Recognition of a Spirosoma DUF695 protein by a helical minibinder

The target is a DUF695 domain-containing protein from Spirosoma: MNEPAYPLRSSPDRQTFAFLSVSPARIIAKQVLYDPIDEQVVNLALVDVMPDGRLADDVVSDNQDMPTVIATVVRTMFLFWDAYPEKLIYIQGRDTARTRFYRILISRELDRAQELFWIYGKRPDGQYERFVPDQLYTGFAFQLKSQSV

The starting binder has 69 residues: DIFEELKEKSRKILEEPNISFDEFISKVAEIFFELADKIFEKGDKKKLREFAKEFNKYFDEILEIRKKQ

Folding the sequences together gives this model.
Amino acid sequence: MNEPAYPLRSSPDRQTFAFLSVSPARIIAKQVLYDPIDEQVVNLALVDVMPDGRLADDVVSDNQDMPTVIATVVRTMFLFWDAYPEKLIYIQGRDTARTRFYRILISRELDRAQELFWIYGKRPDGQYERFVPDQLYTGFAFQLKSQSV
Amino acid sequence: DIFEELKEKSRKILEEPNISFDEFISKVAEIFFELADKIFEKGDKKKLREFAKEFNKYFDEILEIRKKQ
């Protein structure tokens, strides 16, 4: 894979990851959090810890390093799946603009990503379907292709 | 005491005024990951969040100092 990723640290249970987003302007500590929604589904959140202690719960980065941040998050997904290969990873934008942004990111990486995992879109009525570019979705789910042939 | 280790190690970086930006980043990363590893060994997610907050606050201040050089 040709994506540059930041170095990572993982909690022992592989449900929390930490890395540094680095540029000449800023050094920002970021975390990737995998929180159970139910027994088979976890929520993925990329968070910044604001200087005042609030969590910025989205994919946005202030360091203009979006490709590197995305590559880092994808690596945490595979590290998570190393421990929990059966679990589904879910993400949801906080608003329409963030959800559109996630759809665009998924569409850009779709061919390569689909070799490694299944991608689903959650329709406005709550039903999941296989991801289709240019469809309206309220969230996205990912499932590892871990089946041996 | 994680916060005291952060302050002590960060103070040593401030005592090296003529290191390159890359060397500065490397030392900062070593501090972050060393202390994050300690927090992860204890399994304390709340401590990690508090550590990241203090790290971001403290190194915002340090970066401003270095930019004035």

The site consists of target strands and their flanking loops. Binder helices 2 and 3 cover a nonpolar patch formed by target A18, L20, V22, I27, A29 and V49. Helix 2 also reaches the more polar target loop around R9, which forms a salt bridge with binder D37. All structures and outcomes here are computed, and none is measured. Mutations are always in the binder, and each round starts from the running best.

1. The first round makes F to D at position 24 and F to Y at position 55. F24 has no steady target contact, while F55 rests on target L20 and I27. In short, the prediction is far worse binding, and the starting design stays. No reliable bound arrangement emerges, so contacts cannot explain the loss. A charge or hydroxyl in nonpolar surroundings may disturb the fold or the interface.

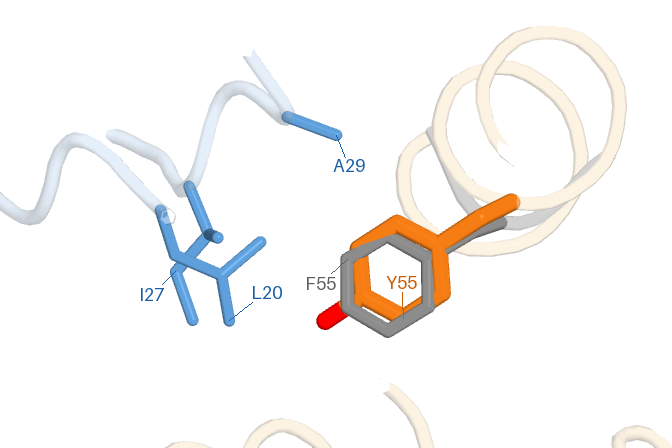
F to Y at position 55, with the old side chain gray, the new one orange, and target L20, I27 and A29 blue. Dashes in these pictures mark polar contacts in a single prediction; the text goes by what most predictions agree on, which may be fewer bonds.

2. Next come A to T at position 29 and D to N at position 60. Binder A29 grazes target L20, and D60 grazes target R26 and P51. The predicted grip is far tighter than before, making this the running best. T29 still only grazes L20, but N60 lies against target I27 and hydrogen-bonds to its backbone. An amide can donate a hydrogen bond where a carboxylate cannot, a plausible reason, although neither mutation is tested alone.

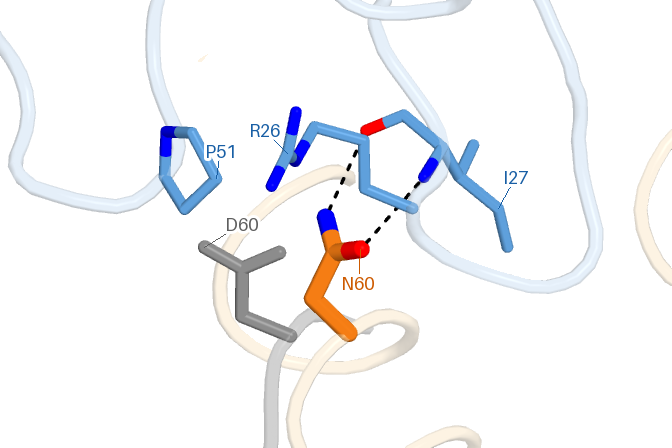
D to N at position 60, beside target R26, I27 and P51.

3. This round makes F to W at position 33 and F to Y at position 40. F33 meets target P7, L8 and R9, and F40 sits among target R9 to S11 and T16 to A18. The pair is expected to weaken the complex greatly and is dropped. The binder cannot be placed with confidence. Both side chains grow, so crowding against the loop is one possibility.

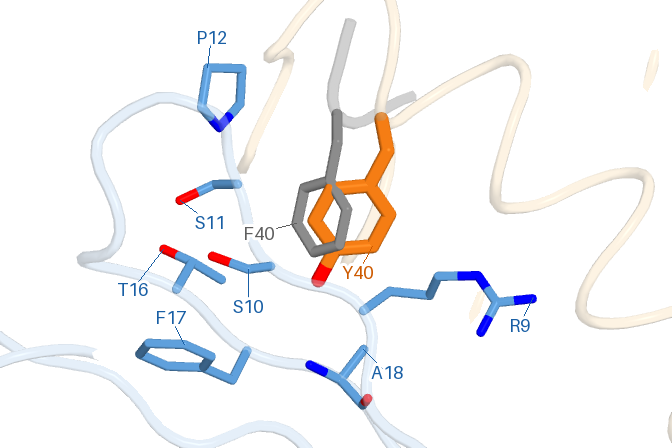
F to Y at position 40, among target R9 to P12 and T16 to A18.

4. The mutations are F to Y at position 24, which now touches target I27, and F to L at position 40, between the target's loop and strand. As modelled, the mutant looks like a wash and is not kept. Y24 only brushes I27, while L40 holds target R9 to S11 and T16 but loses F17 and A18. An aromatic ring seems dispensable at position 40.

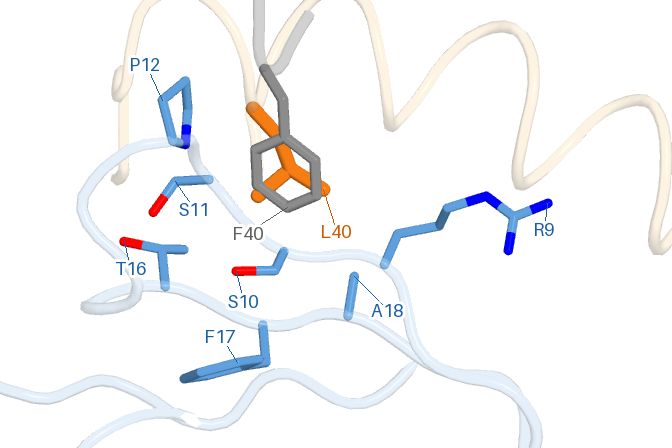
F to L at position 40, among target R9 to P12 and T16 to A18.

5. F to L at position 24 is paired with K to Y at position 57. F24 leans on target I27, and K57 skims target P51. With these swaps the binder ends up weaker in the prediction, and both are discarded. Neither new side chain finds a steady partner, and binder K53 leaves target V49. Lost nonpolar contact may account for the decline.

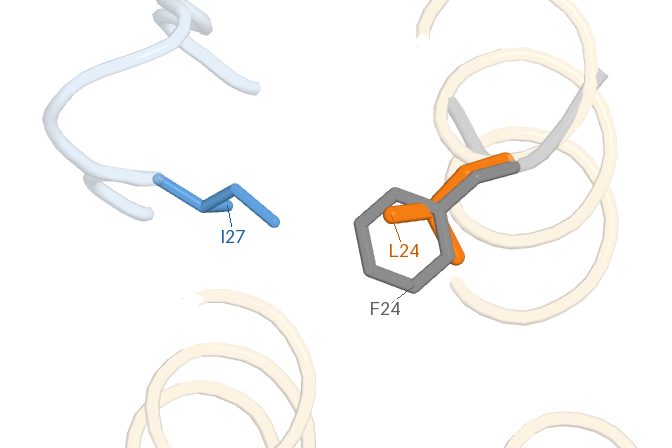
F to L at position 24, near target I27.

6. This round makes F to W at position 32 and N to S at position 56. F32 covers target A18 to L20 and A29, while N56 hydrogen-bonds to the backbone of target A29 and V49. If both are made, the binder is predicted to bind worse, so neither is kept. W32 loses target F19, and S56 bonds to the backbone of target M50 instead. The larger ring may fit poorly, or serine may leave space unfilled.

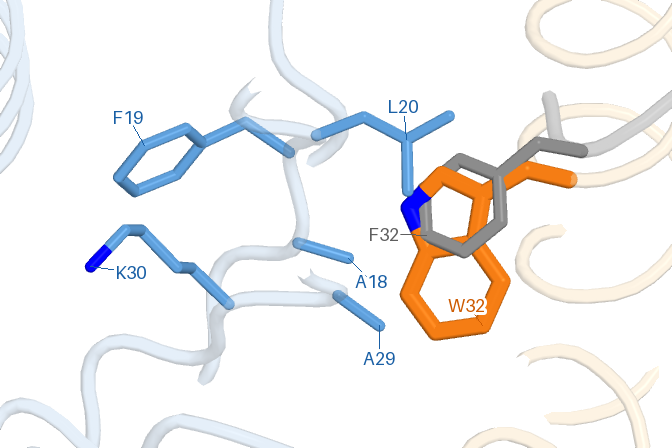
F to W at position 32, over target A18, F19, L20 and A29.

7. A to V at position 52 comes with K to E at position 53. Both old residues touch target V49, and K53 also meets target G53. The computed verdict is likely worse binding, and the running best stands. V52 shifts to target A29 and Q31, while E53 retains only V49. Added bulk could displace the helix, or the new carboxylate could be unwelcome near target D52.

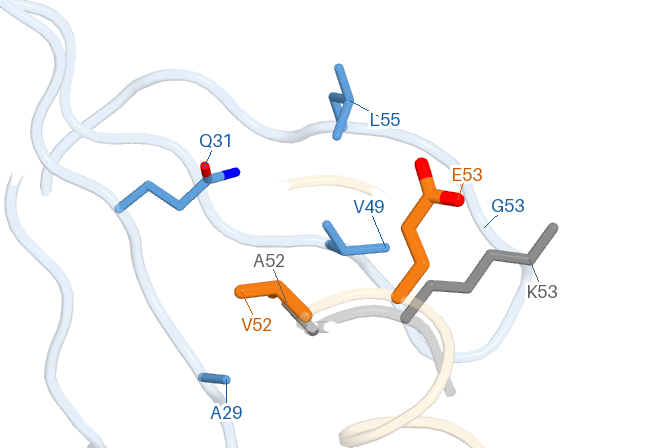
A to V at position 52 and K to E at position 53, with target A29, Q31, V49 and G53.

8. The mutations are V to I at position 28 and A to T at position 36. V28 only just reaches target L20 and I27, and A36 has no steady partner. The modelled grip is tighter, and this becomes the running best. I28 settles against target I27, as does binder L63, while T36 brushes target R9 and A18. Isoleucine's extra carbon plausibly fills a gap, though threonine may contribute too.

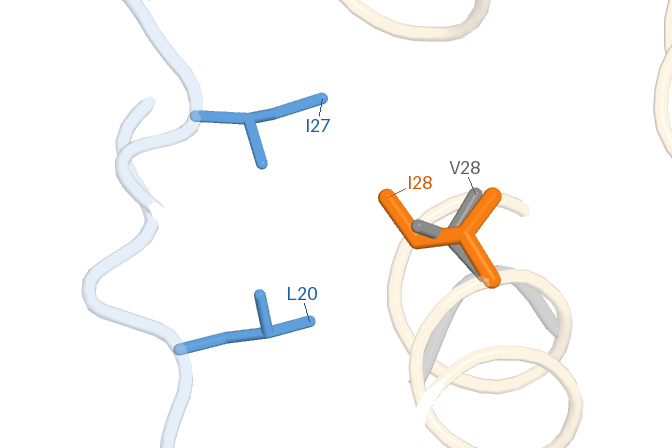
V to I at position 28, beside target L20 and I27.

9. Next are F to M at position 55 and E to F at position 64. F55 lies on target L20, and E64 grazes target A25. These mutations are expected to weaken the complex and are set aside. M55 reaches target L20 and A29, but binder F32 loses A29, and F64 finds no lasting contact. A flexible chain may support this patch less well than a ring.

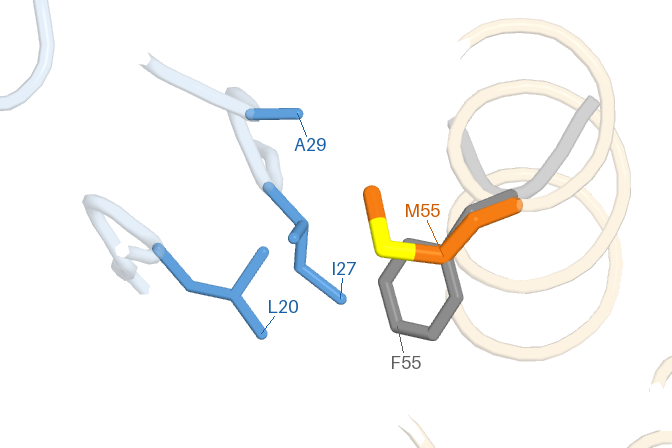
F to M at position 55, with target L20, I27 and A29.

10. This round makes N to V at position 56 and K to V at position 57. N56 bonds to the backbone of target A29 and V49, and K57 skims target P51. The mutant looks like an improvement in predicted binding and becomes the running best. V56 nestles against target A29 and V49, and V57 meets target D52. Nonpolar packing may outweigh the lost hydrogen bonds, since burying an amide means stripping away its water, but the two mutations' shares are unresolved.

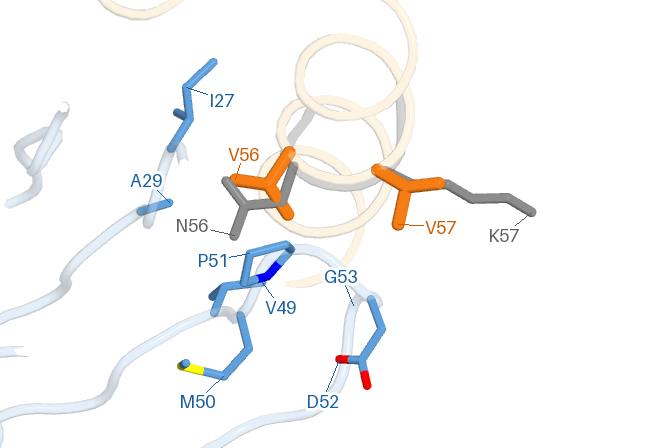
N to V at position 56 and K to V at position 57, with target A29, V49, P51 and D52.

11. T to M at position 36 accompanies F to V at position 55. T36 lightly touches target R9 and A18, and F55 rests on target L20. Swap these in and the computed binding ends up weaker, so both are dropped. M36 presses on A18, but V55 loses steady contact with the target. Valine is probably too short to replace the ring.

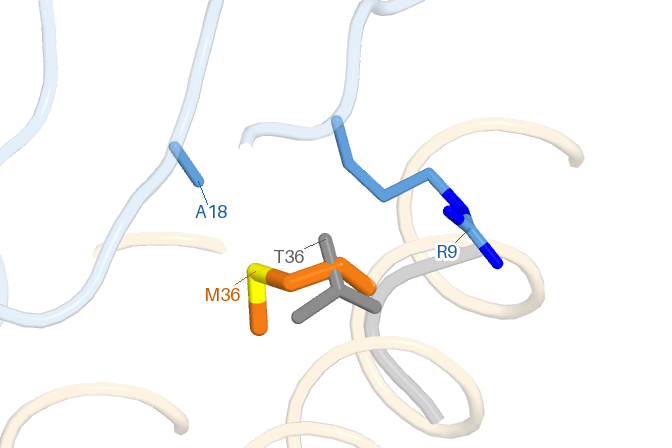
T to M at position 36, near target R9 and A18.

12. The mutations are S to T at position 20, a loop site without steady target contact, and K to G at position 53, which touches target V49 and L55. With both made, the binder is predicted to bind about equally well, and the running best stays. T20 remains unengaged, and the glycine only skims target V49 to P51. The lysine side chain appears to add little.

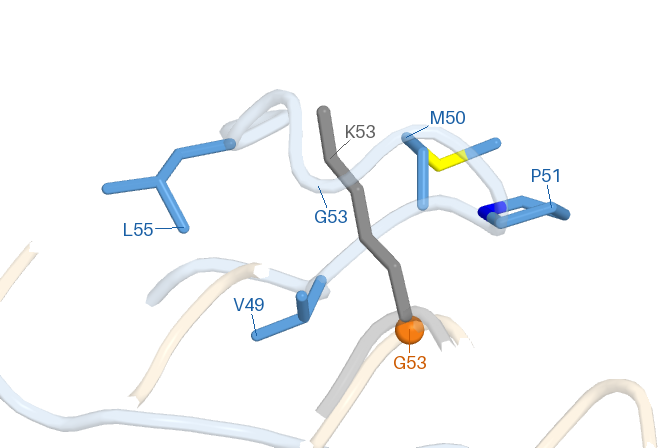
K to G at position 53, with target V49, M50, P51 and L55.

13. F to H at position 33 is combined with K to G at position 53. F33 lies along target P7 to R9, and K53 on target V49 and L55. In brief, the prediction is no real change, and neither is adopted. H33 keeps P7 and R9 but not L8, and the glycine again makes only glancing contact. A smaller, more polar ring seems adequate against this loop.

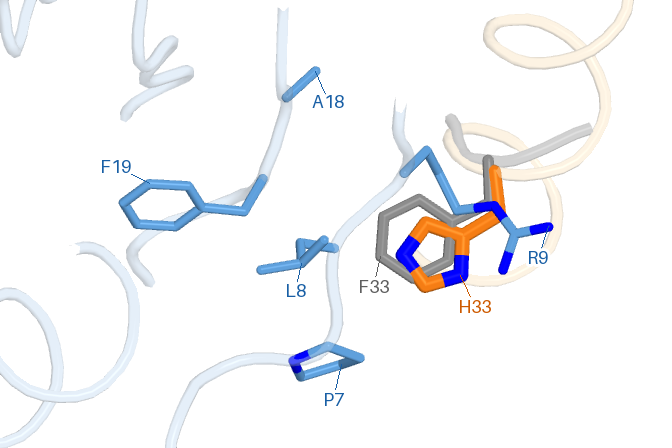
F to H at position 33, beside target P7, L8 and R9.

14. E to I at position 16, in a binder loop with no steady target contact, joins F to H at position 33, which touches target P7 to R9. The predicted grip is about as tight as before, and the running best holds. I16 finds no partner, while H33 again meets P7 and R9. A nonpolar group away from the interface apparently offers nothing.

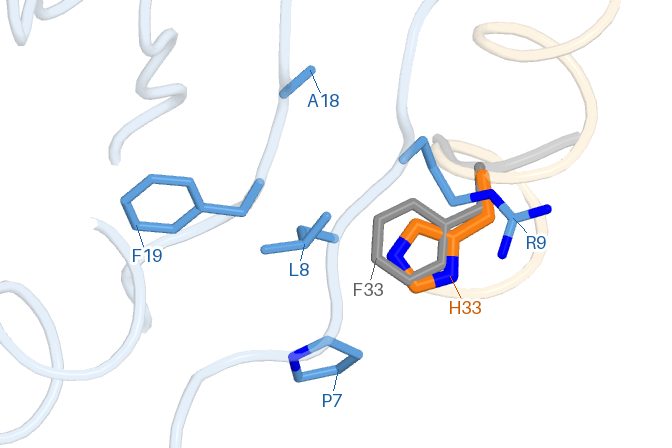
F to H at position 33, with target P7 to R9, A18 and F19.

15. This round makes E to K at position 15 and F to H at position 33. E15, in helix 1, has no steady target contact, whereas F33 meets target P7 to R9. The pair is expected to leave the complex essentially unchanged and is not kept. K15 stays unengaged and H33 behaves as before, suggesting that the charge reversal lies too far away to matter.

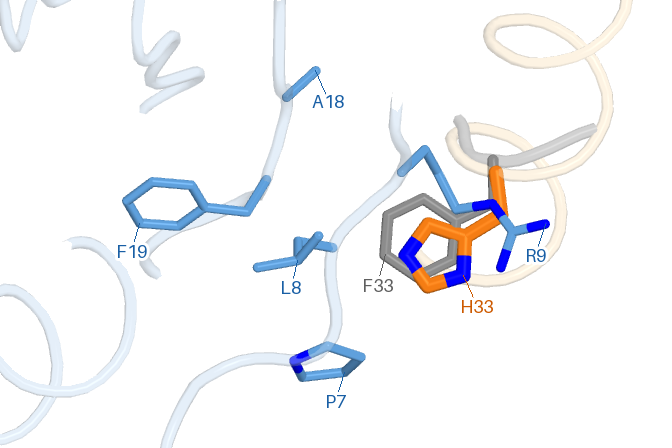
F to H at position 33, along the target loop from P7 to R9.

16. F to H at position 33 now comes with K to L at position 47. F33 touches the same target loop, and K47, in helix 3, has no steady partner. The modelled mutant looks like a draw and is passed over. L47 gains no contact, and H33 holds target P7 and R9. As in the other histidine variants, binder D37 stops packing against R9, apparently at little net cost.

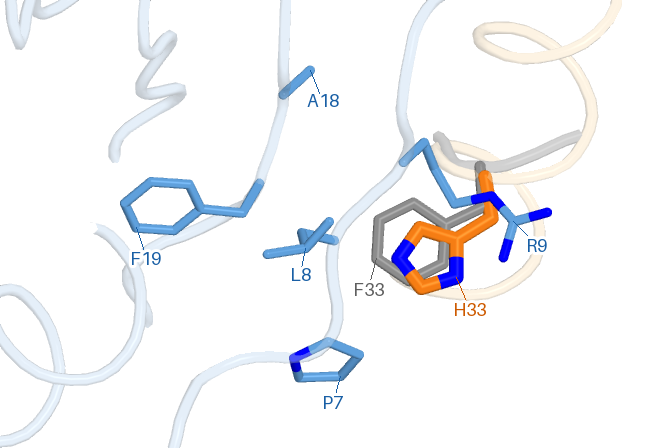
F to H at position 33, near target P7, L8, R9 and F19.

17. The mutations are T to F at position 36 and R to S at position 49. T36 brushes target R9 and A18, while R49 hydrogen-bonds to target Q31 and lies on L55. With these swaps the binder ends up weaker by prediction, and both are rejected. F36 spreads over target R9 to S11, T16 and A18, but binder F40 loses R9 and S10, and S49 scarcely reaches Q31. The rings may compete for one space, and losing the arginine may also hurt.

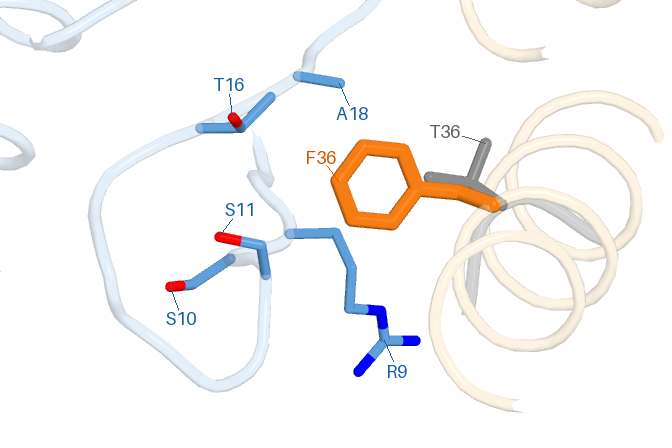
T to F at position 36, among target R9, S10, S11, T16 and A18.

18. F to L at position 21 is paired with F to L at position 55. F21 covers target S23 and P24, and F55 touches target L20. If both are made, the binder is expected to bind worse, so the running best remains. L21 keeps only P24, and the leucine at 55 has no steady target contact. Leucine probably lacks the reach of the rings.

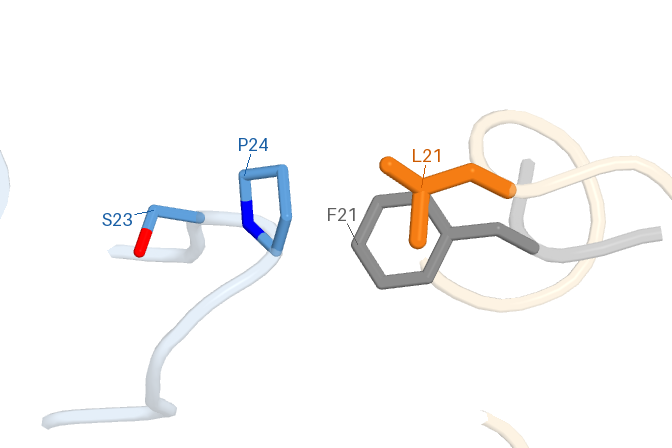
F to L at position 21, beside target S23 and P24.

The best design overall comes from round 10 and carries the new residues I28, T29, T36, V56, V57 and N60. Its interface is modelled with confidence, and it is predicted to bind far better than the start.

Its sequence is: DIFEELKEKSRKILEEPNISFDEFISKITEIFFELTDKIFEKGDKKKLREFAKEFVVYFNEILEIRKKQ

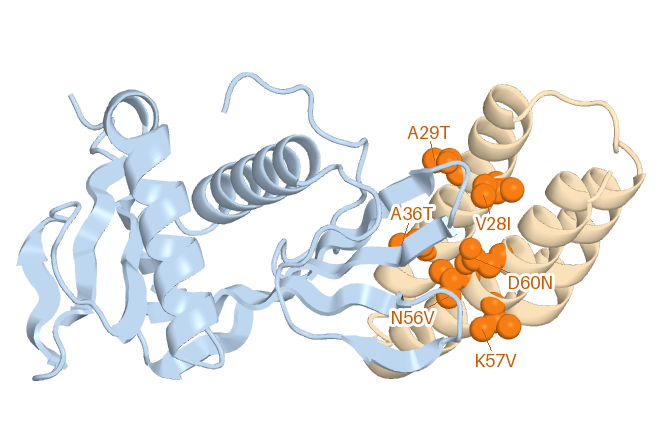
The final complex, with the target pale blue, the binder pale orange, and side chains that differ from the start as orange spheres.

The predictions favor a binder that covers the target's nonpolar strands with closely fitted side chains: I25 on target V22, I28 on I27, F32 and F55 on L20, and V56 on A29 and V49. At the edges, binder F21 covers target P24 and V57 meets D52. The favored polar contacts are a neutral amide at position 60 for the backbone of target I27, binder D37 with target R9, binder R49 with target Q31, and binder K67 with the backbone of target P24 and A25. The target loop around R9 is more tolerant, accepting F or H at binder position 33 and F or L at 40, with a small residue at 36.

The predictions disfavor replacing F55, enlarging the rings at 32, 33 and 40, placing a bulky residue at 36, and giving up the aromatic ring at 24. Mutations away from the interface bring no evident gain. Because every mutation is tested with a partner, these preferences for individual positions remain inferences.